# A nanobody against a Bathyarchaeota DUF1844 protein

The starting design, a 114-residue nanobody, had no well-defined resting place on its target, a DUF1844 domain-containing protein from a Candidatus Bathyarchaeota archaeon. All structures and binding effects here came from computation, not measurement.

Target, possibly one domain of the protein: MSDPSGQPVELLQLDIEEILQFFISVTSTKSVLYLGANLTADQEPNKDLEKARISIDTTRMLVETLKPLISKEEAKQLNEVVSNLQLAYVKEAD

Starting design: QVQLQESGGGLVQAGGSLRLSCAASGSSSIFRLAGWYRQAPGKQREFVAISIGFITNYAGSVKGRFTISRDNAKNTVYLQMNSLEPEDTAVYYCNVLATIKLYWGQGTQVTVSA

This is the structural model for those sequences.
Amino acid sequence: MSDPSGQPVELLQLDIEEILQFFISVTSTKSVLYLGANLTADQEPNKDLEKARISIDTTRMLVETLKPLISKEEAKQLNEVVSNLQLAYVKEAD
Amino acid sequence: QVQLQESGGGLVQAGGSLRLSCAASGSSSIFRLAGWYRQAPGKQREFVAISIGFITNYAGSVKGRFTISRDNAKNTVYLQMNSLEPEDTAVYYCNVLATIKLYWGQGTQVTVSA
């Protein structure tokens, strides 16, 4: 059931570019959390390197799919997110 | 490096409204996550609102009264607070996820008098 303006939007009403941006936002956030960050400063991280690898790989594939549909500046920023996640993963994995 | 500065806090009577702003500097405009948290005296910092992409979510105690929004062109995150109650009195903090690092603001005081 729809909520007032500013509430969650049904995914089927969005164009594919918006859907990809949303998924990238979610999977990149999950990647950061699985690498050990937390949203509350005093909580223990929920670190899980196996799930971090999965979410980072998923983010990378989503970014590759989106890149032809966005500007070069946006593509560069998303590439930097993926590269930084991969580097952070390697650092945490050993 | 991202620096966050909250503003818009202050003293307001119960039933009133405030709009908090969280201005980010030193970064590009892409934030994958933005959030608001608050800490009342003697309590731990608690979740208030979060925005991930176009999805928003709220703590049950503020749902329907508070609205998180953002203006990516201005690198600013907002919290519109309506129907304020004395129990909303706290220091309010914003955070953002820029690239892969979570940044926190220094906080702004909100005081709601009966």
């Amino acid at each position: 059931m729809s909520d007032p303006s500013g509430q969650p939007v049904e995914l089927l009403q969005l164009d594919i570019e918006e859907i990809l941006q949303f998924f990238i936002s979610v999977t990149s956030t999950k990647s950061v959390l699985y690498l050990g960050a937390n949203l509350t400063a005093d909580q223990e991280p929920n670190k899980d390197l196996e799930k971090a690898r999965i979410s980072i790989d998923t983010t990378r594939m989503l970014v590759e799919t989106l890149k032809p549909l966005i500007s070069k500046e946006e593509a560069k920023q998303l590439n930097e997110v993926v590269s930084n996640l991969q580097l952070a993963y390697v650092k945490e994995a050993d | 490096q991202v620096q966050l500065q909250e503003s818009g806090g202050g003293l307001v009577q119960a039933g009133g409204s405030l709009r908090l702003s969280c201005a980010a500097s030193g970064s590009s405009s892409i934030f994958r996550l933005a959030g608001w948290y608050r800490q009342a005296p003697g309590k731990q910092r608690e979740f208030v609102a979060i925005s991930i992409g176009f999805i928003t979510n709220y703590a049950g105690s503020v749902k329907g009264r508070f609205t998180i929004s953002r203006d990516n062109a201005k690198n600013t995150v907002y919290l519109q607070m309506n129907s304020l109650e004395p129990e909303d009195t706290a220091v309010y903090y914003c955070n953002v996820l820029a690239t892969i690092k979570l940044y926190w603001g220094q906080g702004t005081q909100v005081t709601v008098s009966a």

Residues are numbered sequentially along each chain, without an antibody numbering scheme. All mutations were in the binder, and each variant was built from and compared with the working design, the best up to that point.

## CDR2 and CDR3

F54D with T99S was scored, and the predicted verdict was a loss. An aromatic ring in CDR2 became an acid, and a CDR3 threonine lost its methyl. Neither design had a reliable pose, so contacts could not explain the result.

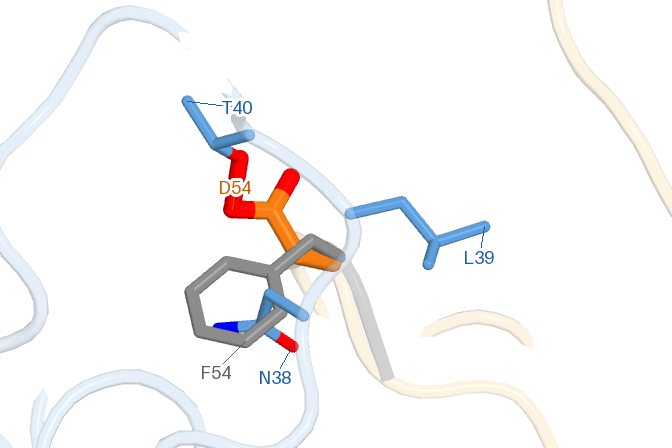
F54D near target Asn38, Leu39 and Thr40, with the old binder laid onto the new pose (old side chain gray, new orange, target blue). In every panel, a dashed line is a polar contact in that particular model; the discussion ignores those that don't recur across predictions.

If the binder took on G53F, its engagement with the target was expected to be impaired. A bulky ring replaced a flexible CDR2 glycine, and the binder's placement stayed uncertain.

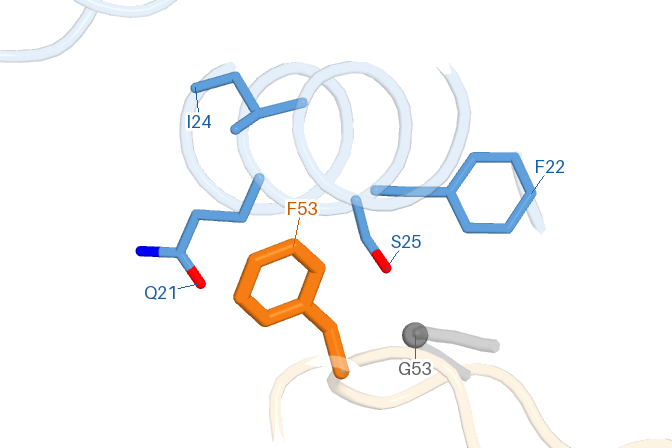
G53F with target Gln21, Phe22, Ile24 and Ser25.

The modelled binding verdict for F54L with L102H was that it worsened. CDR2 kept a hydrophobic side chain while CDR3 received a more polar one. Again there were no trustworthy contacts to interpret.

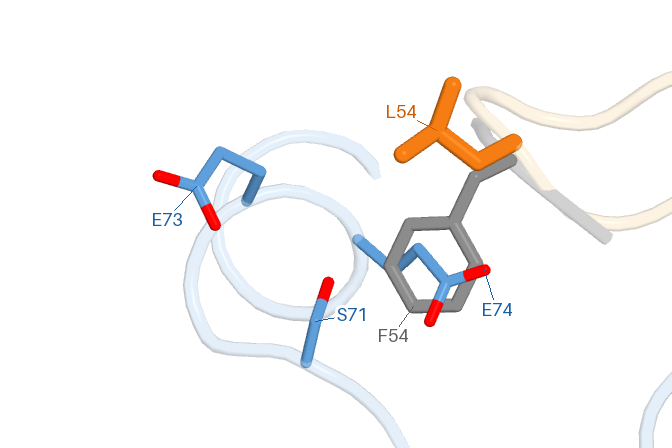
F54L near target Ser71, Glu73 and Glu74, with the old binder laid onto the new pose.

G53Y was scored as a predicted loss. Like phenylalanine, tyrosine left the pose unresolved. The two results suggested that a large ring did not suit binder position 53.

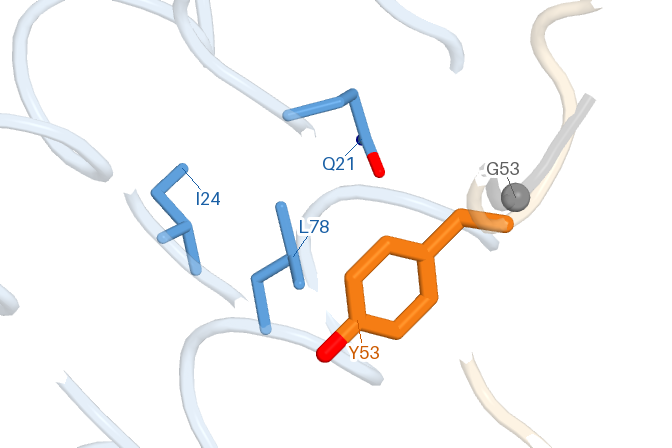
G53Y near target Gln21, Ile24 and Leu78, with the old binder laid onto the new pose.

With I100V and L102V, engagement was expected to be preserved. Both CDR3 side chains became smaller but stayed hydrophobic. The binder still did not settle, and the starting sequence remained the working design.

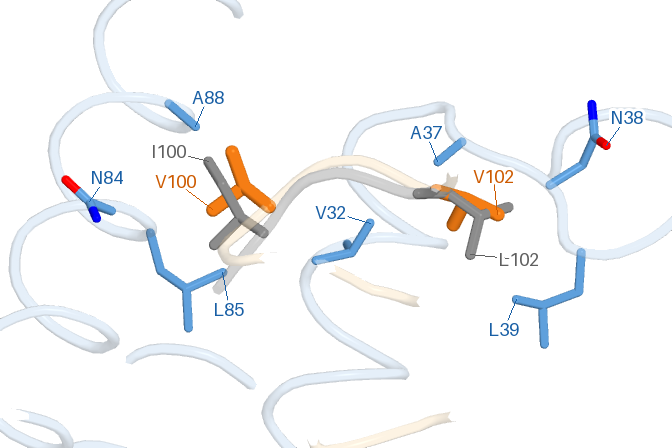
I100V and L102V with target Val32, Leu39, Asn84, Leu85 and neighbors.

For G53A with L102I, predicted binding improved, and a credible pose appeared. Binder Ala53 packed against target Phe22, and binder Ile102 against target Val32 and Leu39. A methyl may have supplied hydrophobic contact where the rings were too bulky, though neither mutation was tested alone. This became the working design.

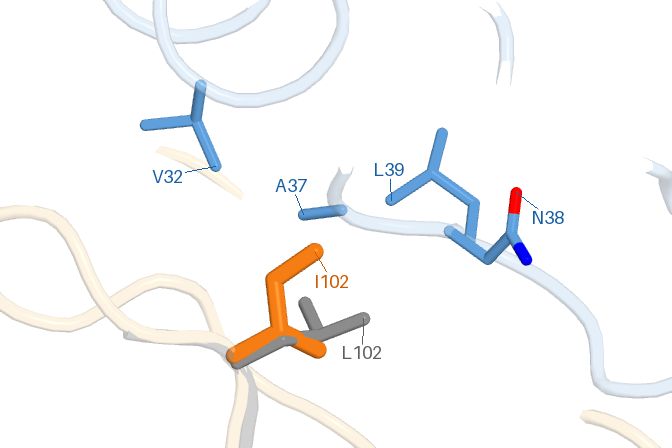
L102I with target Val32, Ala37, Asn38 and Leu39.

## Across the three loops

Scoring R32Q with L97V gave a neutral prediction, in a different pose. In CDR1, binder Arg32 had rested against target Ser25, whereas Gln32 packed against and hydrogen-bonded to target Glu80. In CDR3, binder Leu97 had packed against target Thr29 and Val32, while the shorter Val97 only grazed target Val32 and Asn84. The new bond may have offset the lost packing. Neither mutation was kept.

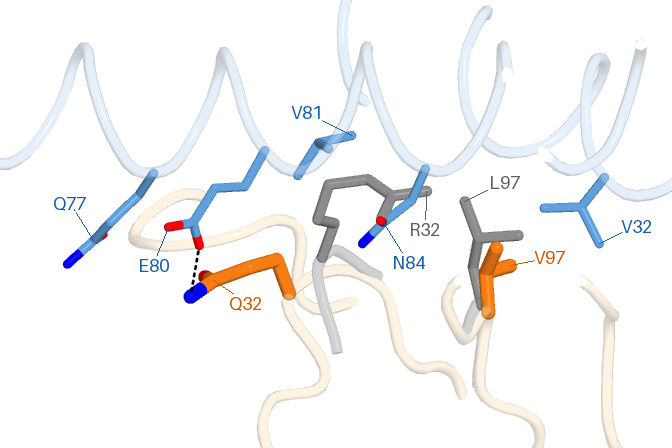
R32Q and L97V near target Val32, Glu80 and Asn84, with the old binder laid onto the new pose.

Taking on I30F and T56W was predicted to impair engagement, and the pose became uncertain. Binder Ile30 in CDR1 had made no lasting contact, but Thr56 in CDR2 had hydrogen-bonded to the backbone of target Ser2. Replacing that small hydroxyl side chain with an indole may have contributed.

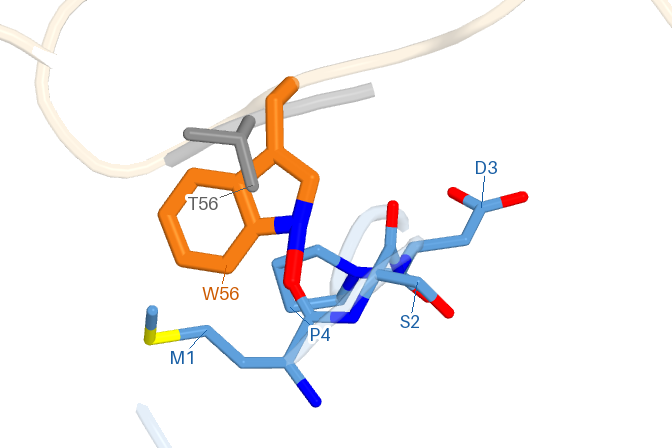
T56W with target Met1, Ser2, Asp3 and Pro4.

With T56E and I100F, modelled binding worsened sharply, and no dependable pose remained. Besides removing the hydroxyl that bonded to target Ser2, the pair replaced binder Ile100, which had nestled against target Val32, Asn84 and Leu85. A rigid ring may have fitted poorly among those helical residues.

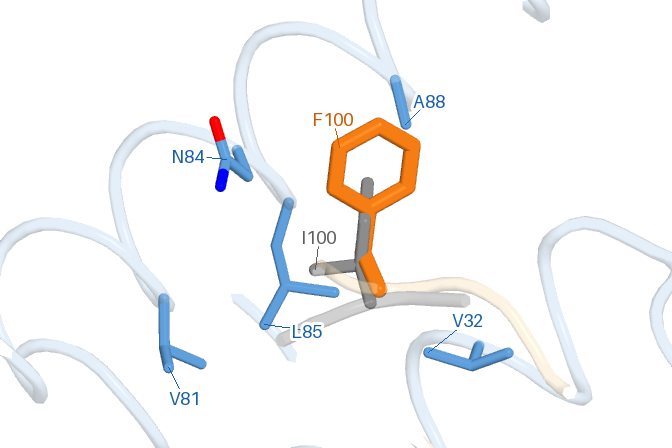
I100F with target Val32, Val81, Asn84, Leu85 and Ala88.

T56E with N57S was scored as a predicted loss, also without a clear pose. Binder Asn57 had held no stable contact, so suspicion fell on losing the bond from binder Thr56 to target Ser2. The milder decline hinted that Phe100 had added damage in the previous variant.

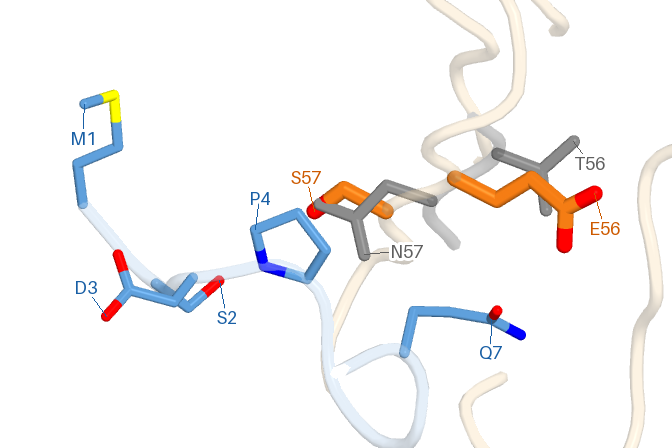
T56E and N57S with target Met1, Ser2, Asp3, Pro4 and Gln7.

Given F54A and T99N, the binder was expected to engage the target better. Binder Phe54 had packed against target Leu14 and Phe22, while Ala54 only brushed target Met1, Ser2 and Leu14. Binder Thr99 had lain against target Val81 and Asn84; Asn99 kept the Val81 contact and hydrogen-bonded to Asn84, a natural pairing of amides. Binder Arg32 also gained hydrogen bonds to target Gln21 and Ser25. These bonds may have outweighed the lost aromatic packing, and both mutations were carried forward.

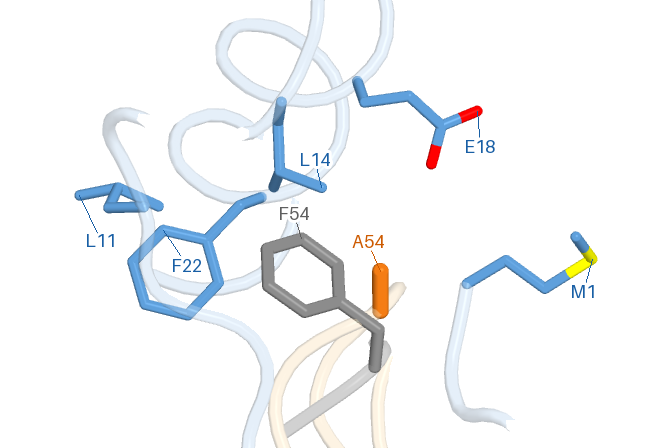
F54A with target Met1, Leu11, Leu14, Glu18 and Phe22.

## CDR1 and its surroundings

The computed binding verdict for L33W was that it worsened greatly. Binder Leu33 had packed against target Thr29 and Leu39, and with tryptophan the pose could no longer be trusted. The larger side chain apparently did not fit among these particular neighbors.

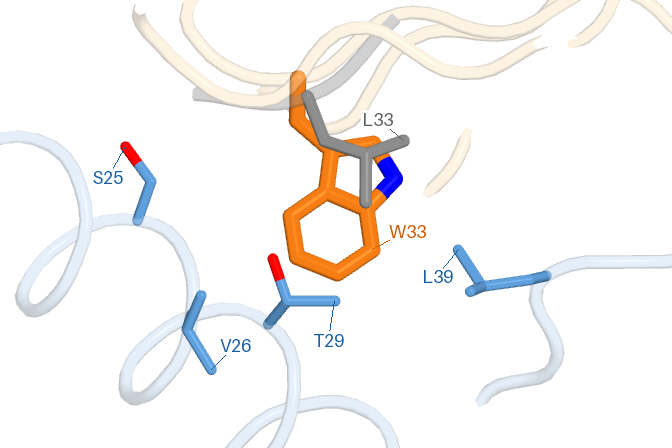
L33W near target Ser25, Val26, Thr29 and Leu39, with the variant laid onto the earlier design's pose.

S28N with R32L was scored as a large predicted loss, leaving the placement unresolved. Binder Ser28 had only skimmed target Gln77. Binder Arg32 had packed against target Ser25, bonded to it through its backbone, and made side-chain hydrogen bonds to both Gln21 and Ser25. Leucine cannot make those side-chain bonds, although the pair did not isolate their importance.

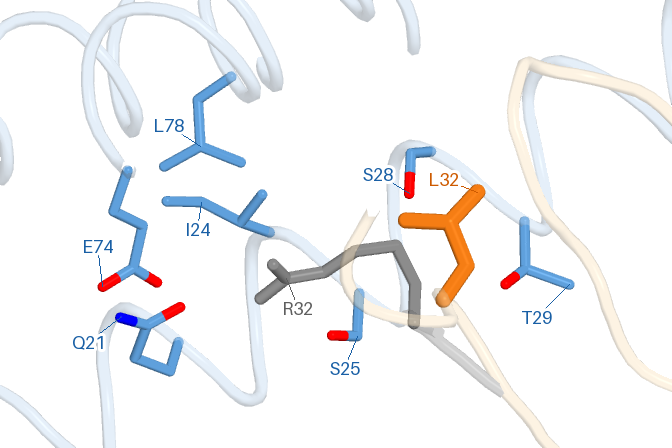
R32L near target Gln21, Ser25 and Leu78, with the variant laid onto the earlier design's pose.

If the binder took on R32L, L33W and I55V together, its engagement was predicted to be enhanced. Binder Leu32 gave up the arginine's side-chain bonds but kept the backbone bond and packing with target Ser25, and reached target Val81. Binder Trp33 retained leucine's contacts with target Thr29 and Leu39 and added a hydrogen bond to Thr29. In CDR2, binder Val55 kept target Phe22 but lost Leu11. Binder Ile52 and Leu97 also lost their packing on target Ser25 and Val32, respectively.

All three mutations entered the working design. Since tryptophan had fared badly alone, its value depended on Leu32, Val55 or both, perhaps because a slight reseating made room for the ring.

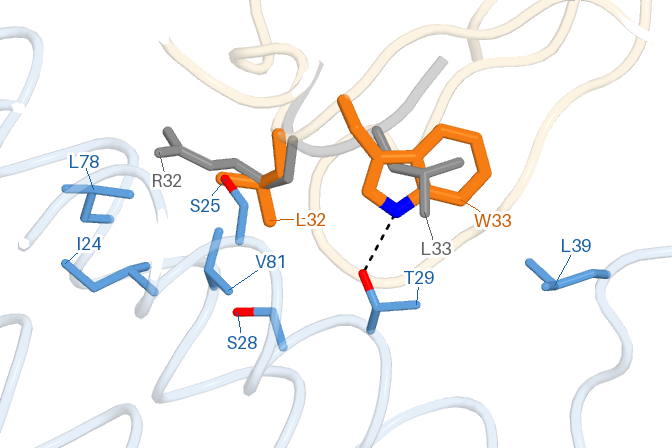
R32L and L33W with target Ser25, Thr29, Leu39, Val81 and neighbors.

## CDR3, CDR1 and CDR2 at the margins

For K101D, modelled binding improved, and the mutation was kept. Neither lysine nor aspartate at this CDR3 position touched the target consistently, and binder Trp33 lost its packing against target Thr29. The contacts did not explain the benefit of this charge reversal.

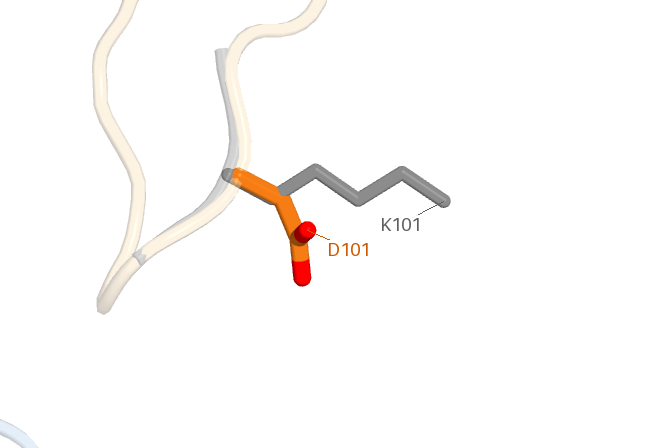
K101D, with no target residue close enough to be drawn.

S29D with T56R was scored as a predicted loss, and the pose changed. Binder Ser29 had grazed target Gln77, while Asp29 made no lasting contact. Binder Thr56 by then only brushed target Glu10; Arg56 formed a backbone hydrogen bond with target Gln21. That bond apparently did not compensate for the rearrangement.

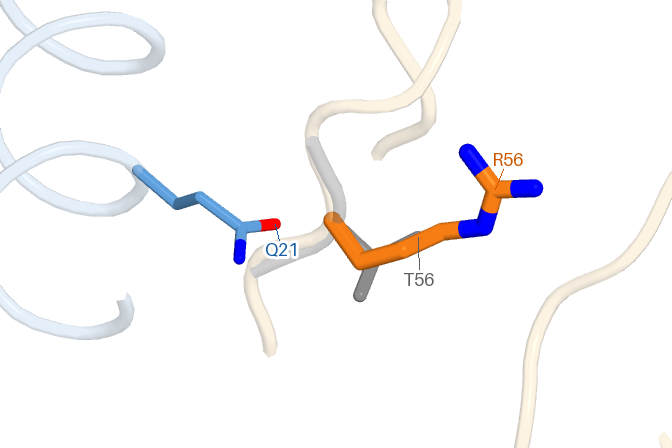
T56R near target Gln21, with the old binder laid onto the new pose.

With I52M and N57D in CDR2, engagement was expected to be enhanced. Binder Ile52 had packed against target Phe22, and the longer, more flexible Met52 reached Ser25 as well. Binder Asn57 had lightly touched target Asp3 and Gln7, whereas Asp57 had no stable partner. The added packing was a plausible cause, though it was not isolated. Both mutations were kept.

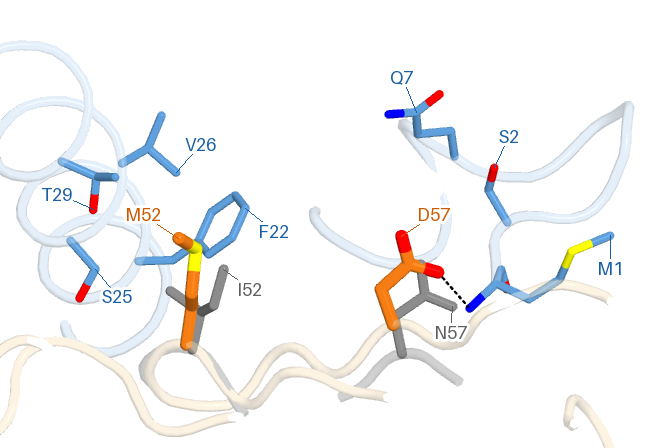
I52M and N57D with target Met1, Ser2, Gln7, Phe22, Ser25, Val26 and Thr29.

## What the target favors

That last variant was the best overall, predicted to bind far better than the start and with a confidently modelled interface.

Final design: QVQLQESGGGLVQAGGSLRLSCAASGSSSIFLWAGWYRQAPGKQREFVAISMAAVTDYAGSVKGRFTISRDNAKNTVYLQMNSLEPEDTAVYYCNVLANIDIYWGQGTQVTVSA

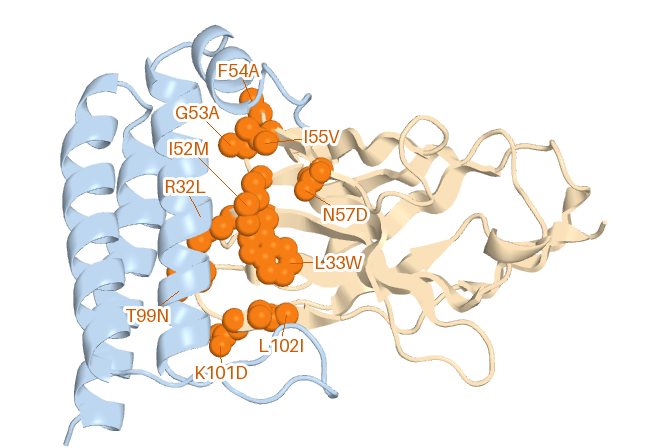
The final complex, with the target pale blue, the binder pale orange and side chains that differ from the start as orange spheres.

The predictions favored mostly hydrophobic coverage of the target's helices, secured by a few hydrogen bonds. In CDR2, flexible Met52 and small Ala53 and Val55 gathered around target Phe22, with Ala54 against target Leu14 and Glu18. In CDR1, Leu32 spanned target Ser25 and Val81, while Trp33 packed against target Thr29 and Leu39 and bonded to Thr29. Binder Ser28 and Ile30 met target Gln77.

In CDR3, the favored side chains were an amide at 99 to pair with target Asn84, and aliphatic ones at 97, 100 and 102 against target Thr29, Leu85 and Leu39, respectively. Aspartate was preferred to lysine at binder position 101, without a direct partner. Framework Tyr37 and Trp104 lay against the target's loop at Thr40, with Trp104 also bonding to the backbone of target Leu39.

The predictions argued against aromatic rings at binder position 53 and, less certainly, at 100. Large or charged replacements for binder Thr56 appeared only in poorer variants, though always alongside another mutation. Trp33 was favored only in the company of Leu32 and Val55, so those residues are best treated as a set.